The target is the DNA-directed DNA polymerase of Microcystis aeruginosa.

Target sequence: MAFCQRGSPVIPNLAQSAFQMADSLRTGDAASTIEICRGLIQRNIHPLEILGALVAQCERWLKVRAALDAGKADRNEIAAFAGIANPNQIYYLSQEVASLEFKHLSGFLVALHDLQHQCKRGLERERLPLKLAVLASFRGS

Starting minibinder sequence: MSKLMKDVLELIKEGVKVAEEDRELFNTKIDIAIFAAKFLDLKEKEEAIKLLEKVEKKYGLSEKLKKLLEKVKEKYEKERQ

Predicted starting complex, target first:
């Protein structure tokens, strides 16, 4: 995302930013993770909303991974198993999780829950971007 | 044992480890385990249901999780018939 293009940052809506940020975390792109998260914090989006959106995306990945692990290959069947209304999303979700194991996604979810807990106990919002970037740097095994 | 069953068992084990200290994490891991158990074959689904019932008895489940587990049990019964 080109935040400095034309002298002003472009800050996507929460849903689009959460998808892009989750994708940057998945691929180990700490710089993009920081940039997107800082943009949301500057717009006064609550840290728990940011983390909630990331949790939701991770859960979508886990559901698709579970369907694939159960041997489902048909997009309509996978969508039905995962509770995803639009089967066209399965094409992209399947590609995104193709090289990930269910255990890696579960570990990522645990880390996001830990950050939610820290935020509820007073983690300053300005610290969230770097905390998330650490997750991108450790991508999992 | 299937790859999916290994994942279900690991989620339950990890959830139980934190069942008294972090109810939100427990709920999330058990939620995903119940979801994944829905897609297990008949024999493994029965095993997962029995384990989840033990978790319910020992640690309790939220009303949401109880309802989700009931849906998995209903699917199991339909498939068994």
């Amino acid at each position: 995302m080109a935040f400095c293009q034309r002298g002003s940052p472009v800050i996507p809506n929460l849903a689009q930013s959460a998808f892009q940020m989750a994708d940057s975390l998945r691929t180990g792109d700490a710089a993009s993770t920081i940039e997107i998260c800082r943009g949301l914090i500057q717009r006064n989006i609550h840290p728990l909303e940011i983390l909630g959106a990331l949790v939701a995306q991770c859960e979508r990945w886990l559901k698709v991974r579970a369907a694939l692990d159960a041997g489902k290959a048909d997009r309509n069947e996978i969508a039905a198993f995962a509770g995803i209304a639009n089967p066209n999303q399965i094409y992209y979700l399947s590609q995104e999780v193709a090289s990930l194991e269910f255990k890696h996604l579960s570990g990522f979810l645990v880390a996001l829950h830990d950050l939610q807990h820290q935020c509820k106990r007073g983690l300053e919002r300005e610290r969230l971007p770097l905390k998330l970037a650490v997750l991108a740097s450790f991508r999992g095994s | 044992m299937s790859k999916l069953m290994k994942d279900v068992l690991e989620l339950i084990k990890e959830g139980v480890k934190v069942a008294e200290e972090d109810r939100e994490l427990f709920n999330t891991k058990i939620d995903i385990a119940i979801f994944a158990a829905k897609f297990l074959d008949l024999k493994e689904k029965e095993e997962a249901i029995k384990l989840l019932e033990k978790v319910e008895k020992k640690y309790g489940l939220s009303e949401k999780l109880k309802k989700l587990l009931e849906k998995v049990k209903e699917k199991y019964e339909k498939e068994r018939q």

Every structure and binding outcome here is a computed prediction, with no experiment behind it.

## Round 1: D7N+L61F

We began with D7N+L61F. The binder's D7 lay against target F102, near the negative charge of target D69, while L61 had no steady contact. Predicted affinity rose, and this became the running best. N7 kept the F102 contact and F61 still made none, so relief of charge repulsion was the likelier explanation.

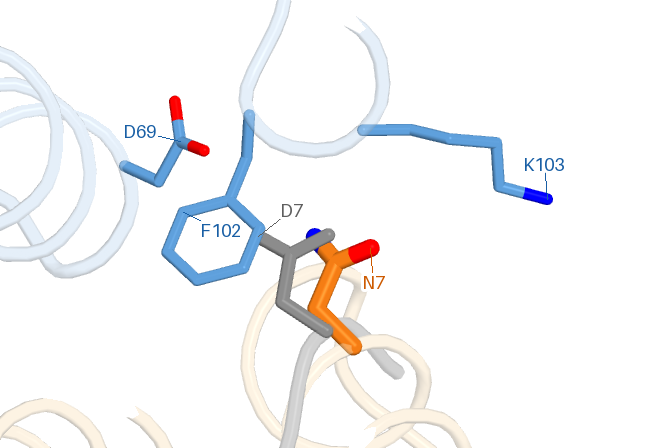
D7N near target D69, F102 and K103, with the old side chain gray, the new one orange and target residues blue. Only one of the repeated predictions is pictured each time, with dashes for its possible hydrogen bonds; the text follows the consensus of the predictions, so the two can differ.

## Round 2: D22L+K75M

Next came D22L+K75M. Binder D22 had hydrogen-bonded to target H117, and K75 had formed a salt bridge with target E77. The pair was predicted to diminish binding and was dropped. L22 rested on H117, M75 touched target F81, and binder T28 gained a hydrogen bond to target H113. Trading polar partnerships for greasy contacts may have been costly, though neither mutation was tested alone.

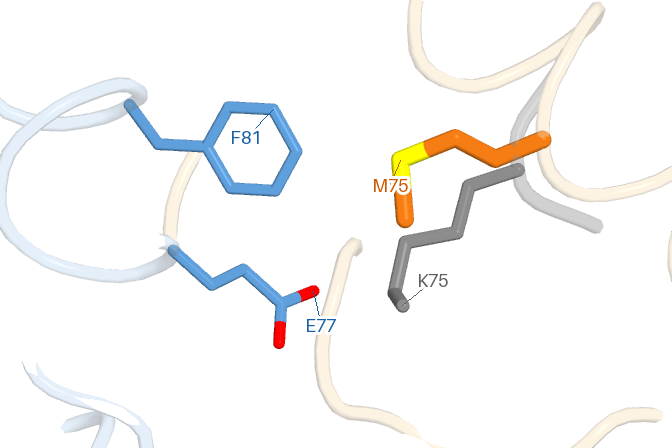
K75M with target E77 and F81.

## Round 3: N7D

N7D put aspartate back where binder N7 touched target F102, leaving F61 in place. Predicted affinity fell, so asparagine stayed. D7 still reached F102 but again sat near target D69, which supported charge repulsion as the reason.

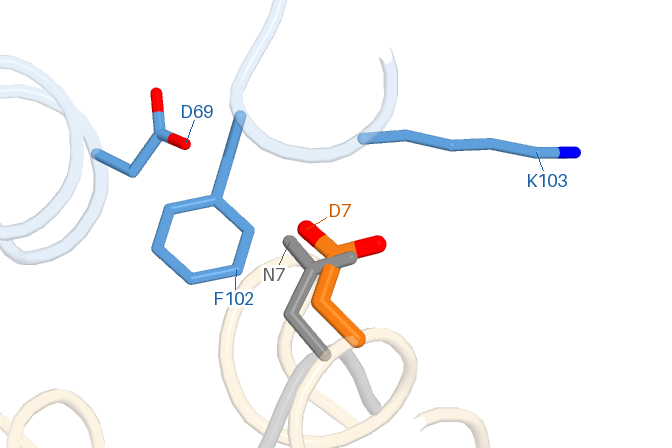
N7D beside target D69, F102 and K103.

## Round 4: F35R

Binder F35, nestled against target K63 and F81, became arginine in F35R. This was predicted to be damaging and was set aside. R35 touched F81 and hydrogen-bonded to its backbone, but probably paid for bringing a positive charge close to K63. Binder F39 also lost touch with target A67.

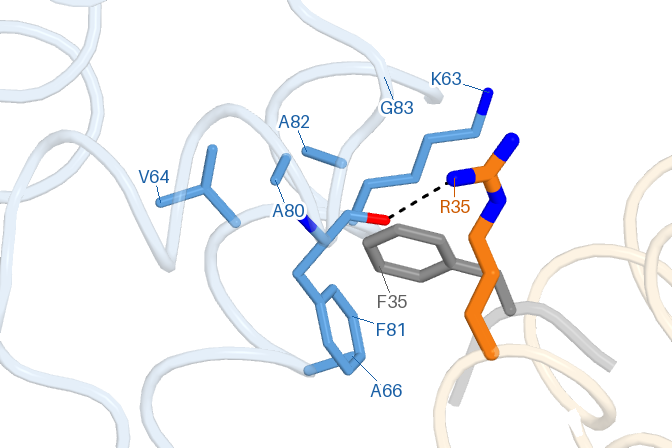
F35R among target residues including K63, A66 and F81.

## Round 5: F35L

What about F35L, at that same ring against target K63 and F81? Predicted affinity fell, and phenylalanine remained. L35 contacted target L62 and K63 but no longer F81, suggesting that hydrophobicity alone could not replace the ring's reach.

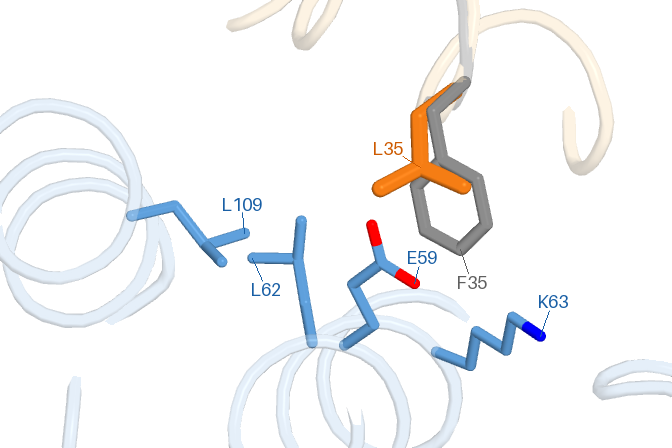
F35L with target E59, L62, K63 and L109, the old binder laid onto the new pose.

## Round 6: L4F

L4F enlarged a binder leucine that rested on target A66 and A70. Predicted affinity dropped sharply, and the running best stood. F4 kept both contacts and added target D69 and F102, while binder F35 gained target L62. Those additions did not explain the loss; perhaps the ring was too bulky here.

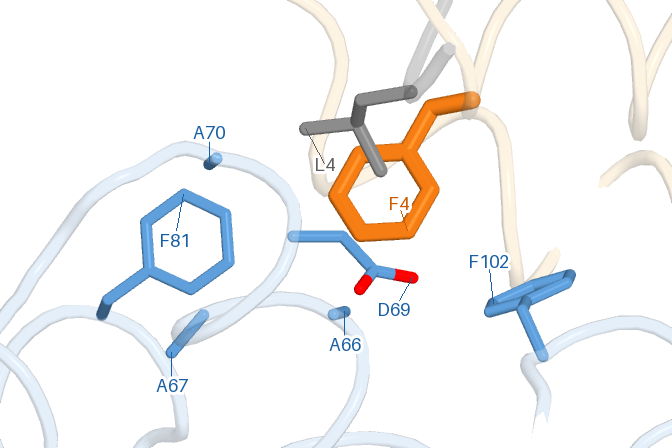
L4F near target residues including A66, D69, A70 and F102.

## Round 7: F39Q+L68F

In F39Q+L68F, binder F39 had covered target A67, A70, K72 and I78, while L68 only grazed target F81. The combination was predicted to diminish binding and was discarded. Q39 touched only F81, and F68 had no lasting contact. Giving up the ring's patch for so little may have hurt, but L68F could have shared the blame.

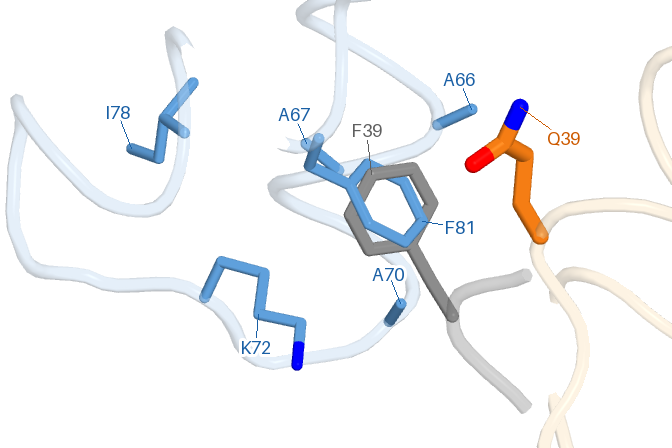
F39Q with target residues including A67, A70, K72, I78 and F81.

## Round 8: L4M+I32M

Then came L4M+I32M. Binder L4 had touched target A66 and A70, and I32 had sat against target L62, F102 and L109. The pair was predicted to be severely damaging and was not kept. The binder shifted, placing M4 on A66 and F102, and M32 on target S106 and L109. Flexible methionines may have seated it less well than branched side chains, though their effects could not be separated.

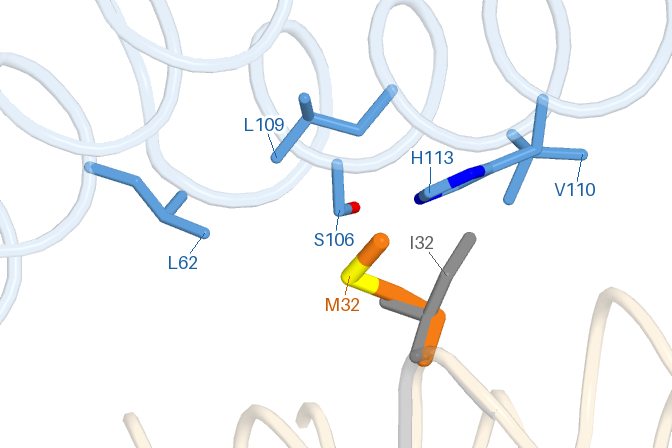
I32M with target L62, S106, L109, V110 and H113, the old binder laid onto the new pose.

## Round 9: F39K

F39K returned to the binder ring covering target A67, A70, K72 and I78. Predicted affinity rose substantially, giving a new running best. K39 retained A70 and K72, hydrogen-bonded to the K72 backbone and formed a salt bridge with target E77. Lysine's long, charged arm plausibly supplied what phenylalanine and glutamine could not. The pose also moved: binder D22 gained a hydrogen bond to target H113, while binder L4 left target A66 and F35 left target K63.

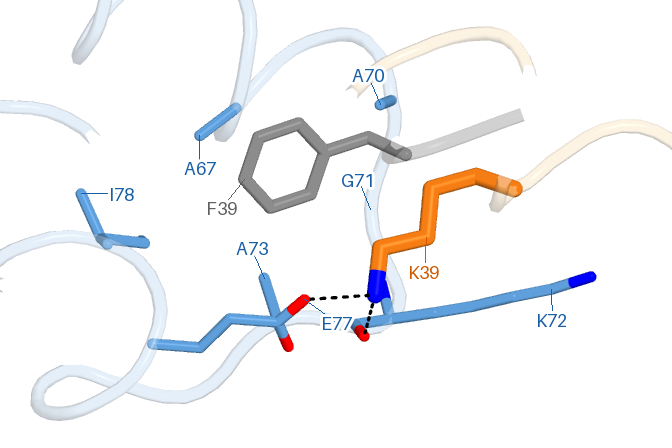
F39K among target residues including A70, K72 and E77.

## Round 10: K38R

Next door, K38R changed a binder lysine that was salt-bridged to target E77. It was predicted to be tolerated, with no real gain, so lysine stayed. R38 made no steady contact, suggesting that this bridge was dispensable, perhaps because binder K39 already engaged E77.

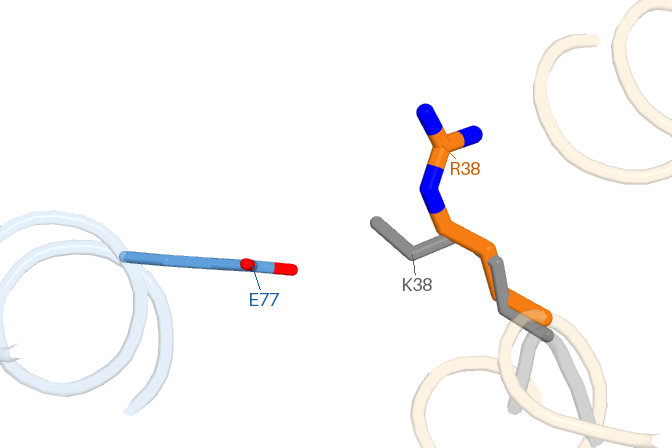
K38R with target E77.

## Round 11: L25N

L25N replaced the binder leucine lying across target L109, V110 and H113. Predicted affinity fell steeply, and L25 was retained. No reliable pose emerged, so new contacts could not be read, but a polar amide would seem a poor match for this largely hydrophobic patch.

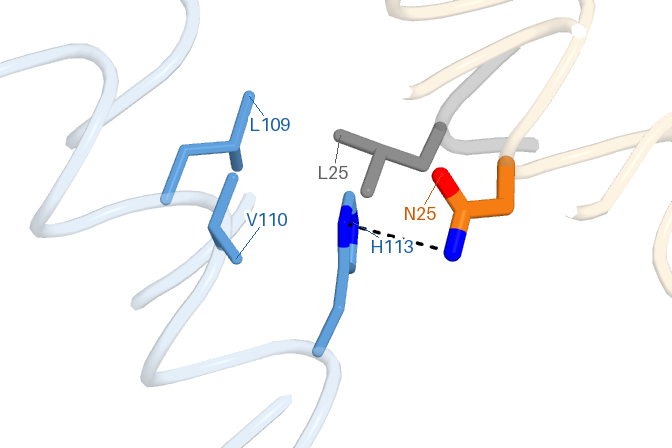
L25N with target L109, V110 and H113.

## Round 12: E24T+L25T

E24T+L25T changed that same binder leucine, on target L109, V110 and H113, along with E24, which merely brushed H113. This was predicted to diminish binding greatly, and neither mutation was kept. T24 had no stable contact, and T25 hydrogen-bonded to H113 but left L109 and V110. Lost hydrophobic cover was the likely cause, in line with the previous round.

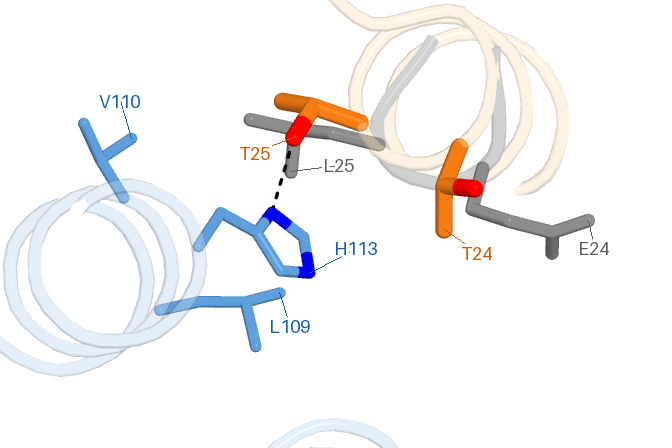
E24T+L25T with target L109, V110 and H113.

## Round 13: E24Q+I32V

Before E24Q+I32V, binder E24 skimmed target H113, and I32 now lay against target L62, K63 and F81. Predicted affinity held about level, and the running best was unchanged. Q24 settled on H113, V32 met target F81 and F102, and binder T28 gained target L109. A smaller branched residue apparently sufficed at 32, unless the mutations offset each other.

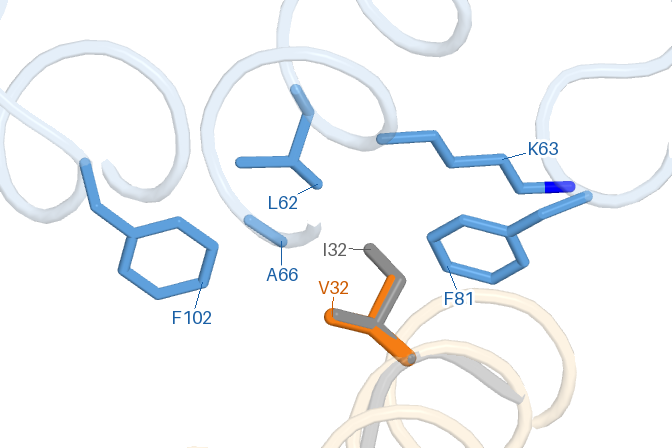
I32V with target L62, K63, A66, F81 and F102.

## Round 14: K29W

K29W replaced a binder lysine that hydrogen-bonded to target S106. The mutation was predicted to boost binding and joined the running best. W29 spread over target L62, S106, L109 and V110, although binder K39 lost target A70. Burying a broad ring against this mostly hydrophobic surface probably outweighed the lost hydrogen bond.

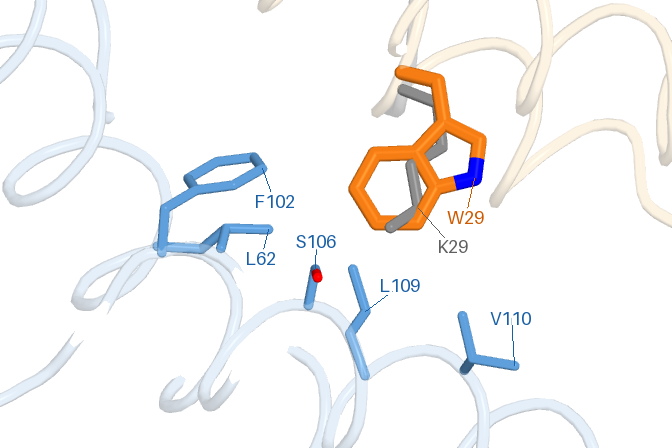
K29W with target L62, F102, S106, L109 and V110.

## Round 15: L11M+D31G

With L11M+D31G, we had binder L11 leaning on target F102 and D31 in a salt bridge with target K63. Predicted affinity plunged, and both original residues stayed. M11 kept F102, G31 hardly reached target F81, and binder D22 lost target H117. Glycine removed the bridge and may have loosened its helix, though L11M could also have contributed.

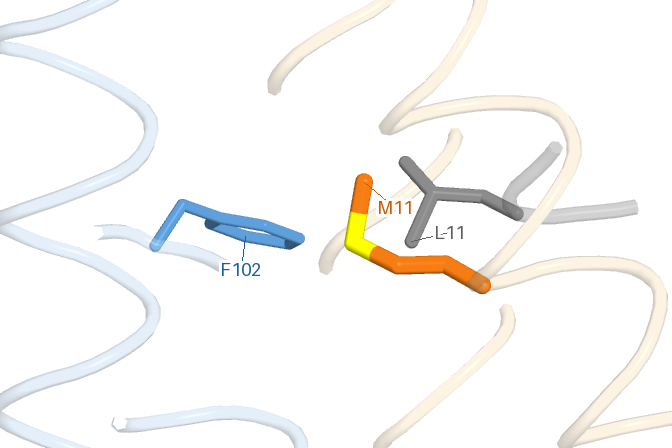
L11M with target F102.

## Round 16: L25N

L25N was tried again, now with W29 present and binder L25 touching target L109 and H113. It was predicted to be damaging and was left out. In a shifted pose, N25 hydrogen-bonded to H113 but lost L109, and the binder's hydrogen bonds from D22 to H113 and T28 to target E59 disappeared. Again, a polar contact seemed a poor substitute for leucine's packing.

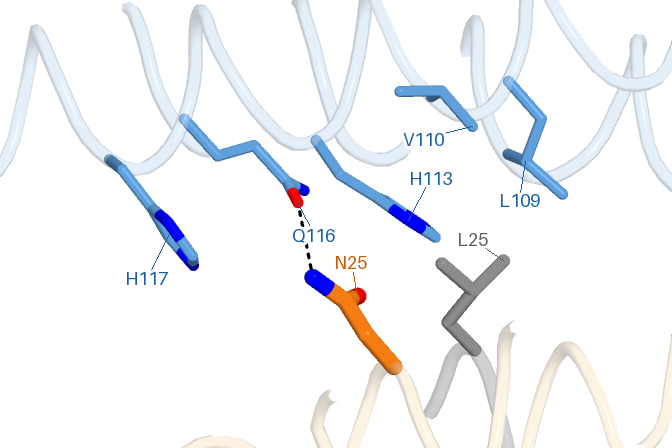
L25N with target L109, V110, H113, Q116 and H117.

## What this target wants

The best design overall came from round 14 and carried D7N+K29W+F39K+L61F. Its modelled interface was confident, and its predicted affinity was far above that of the start.

Final sequence: MSKLMKNVLELIKEGVKVAEEDRELFNTWIDIAIFAAKKLDLKEKEEAIKLLEKVEKKYGFSEKLKKLLEKVKEKYEKERQ

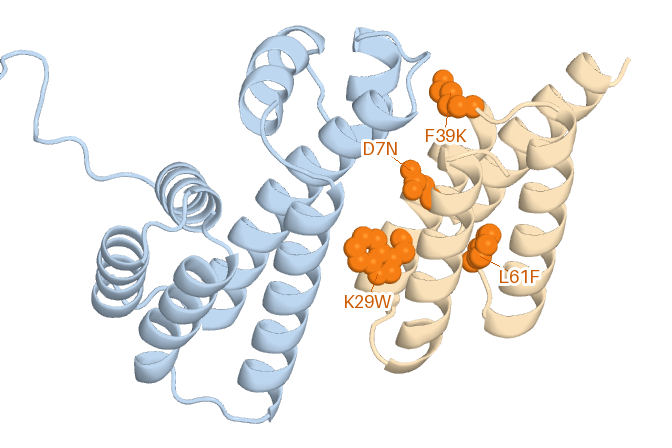
The final complex, with the target pale blue, the binder pale orange and side chains differing from the start as orange spheres.

The predictions favored a hydrophobic center on the binder's second helix: leucine at 25 against target L109 and H113, tryptophan at 29 over L62, S106, L109 and V110, a branched residue at 32 near F81 and F102, and phenylalanine at 35 against F81. On the first helix, leucines at 4 and 11 met target A70 and F102.

Around that center, they favored matched polar groups, most clearly lysine at 39 reaching target E77 and the K72 backbone. Binder D31 paired with target K63, and D22 with H113 and H117, although both were only changed alongside other mutations. Position 38 was more forgiving.

The predictions argued against a negative charge at binder position 7 near target D69, arginine or leucine at 35, a bulky ring at 4, and polar side chains at 25, even when they made a hydrogen bond.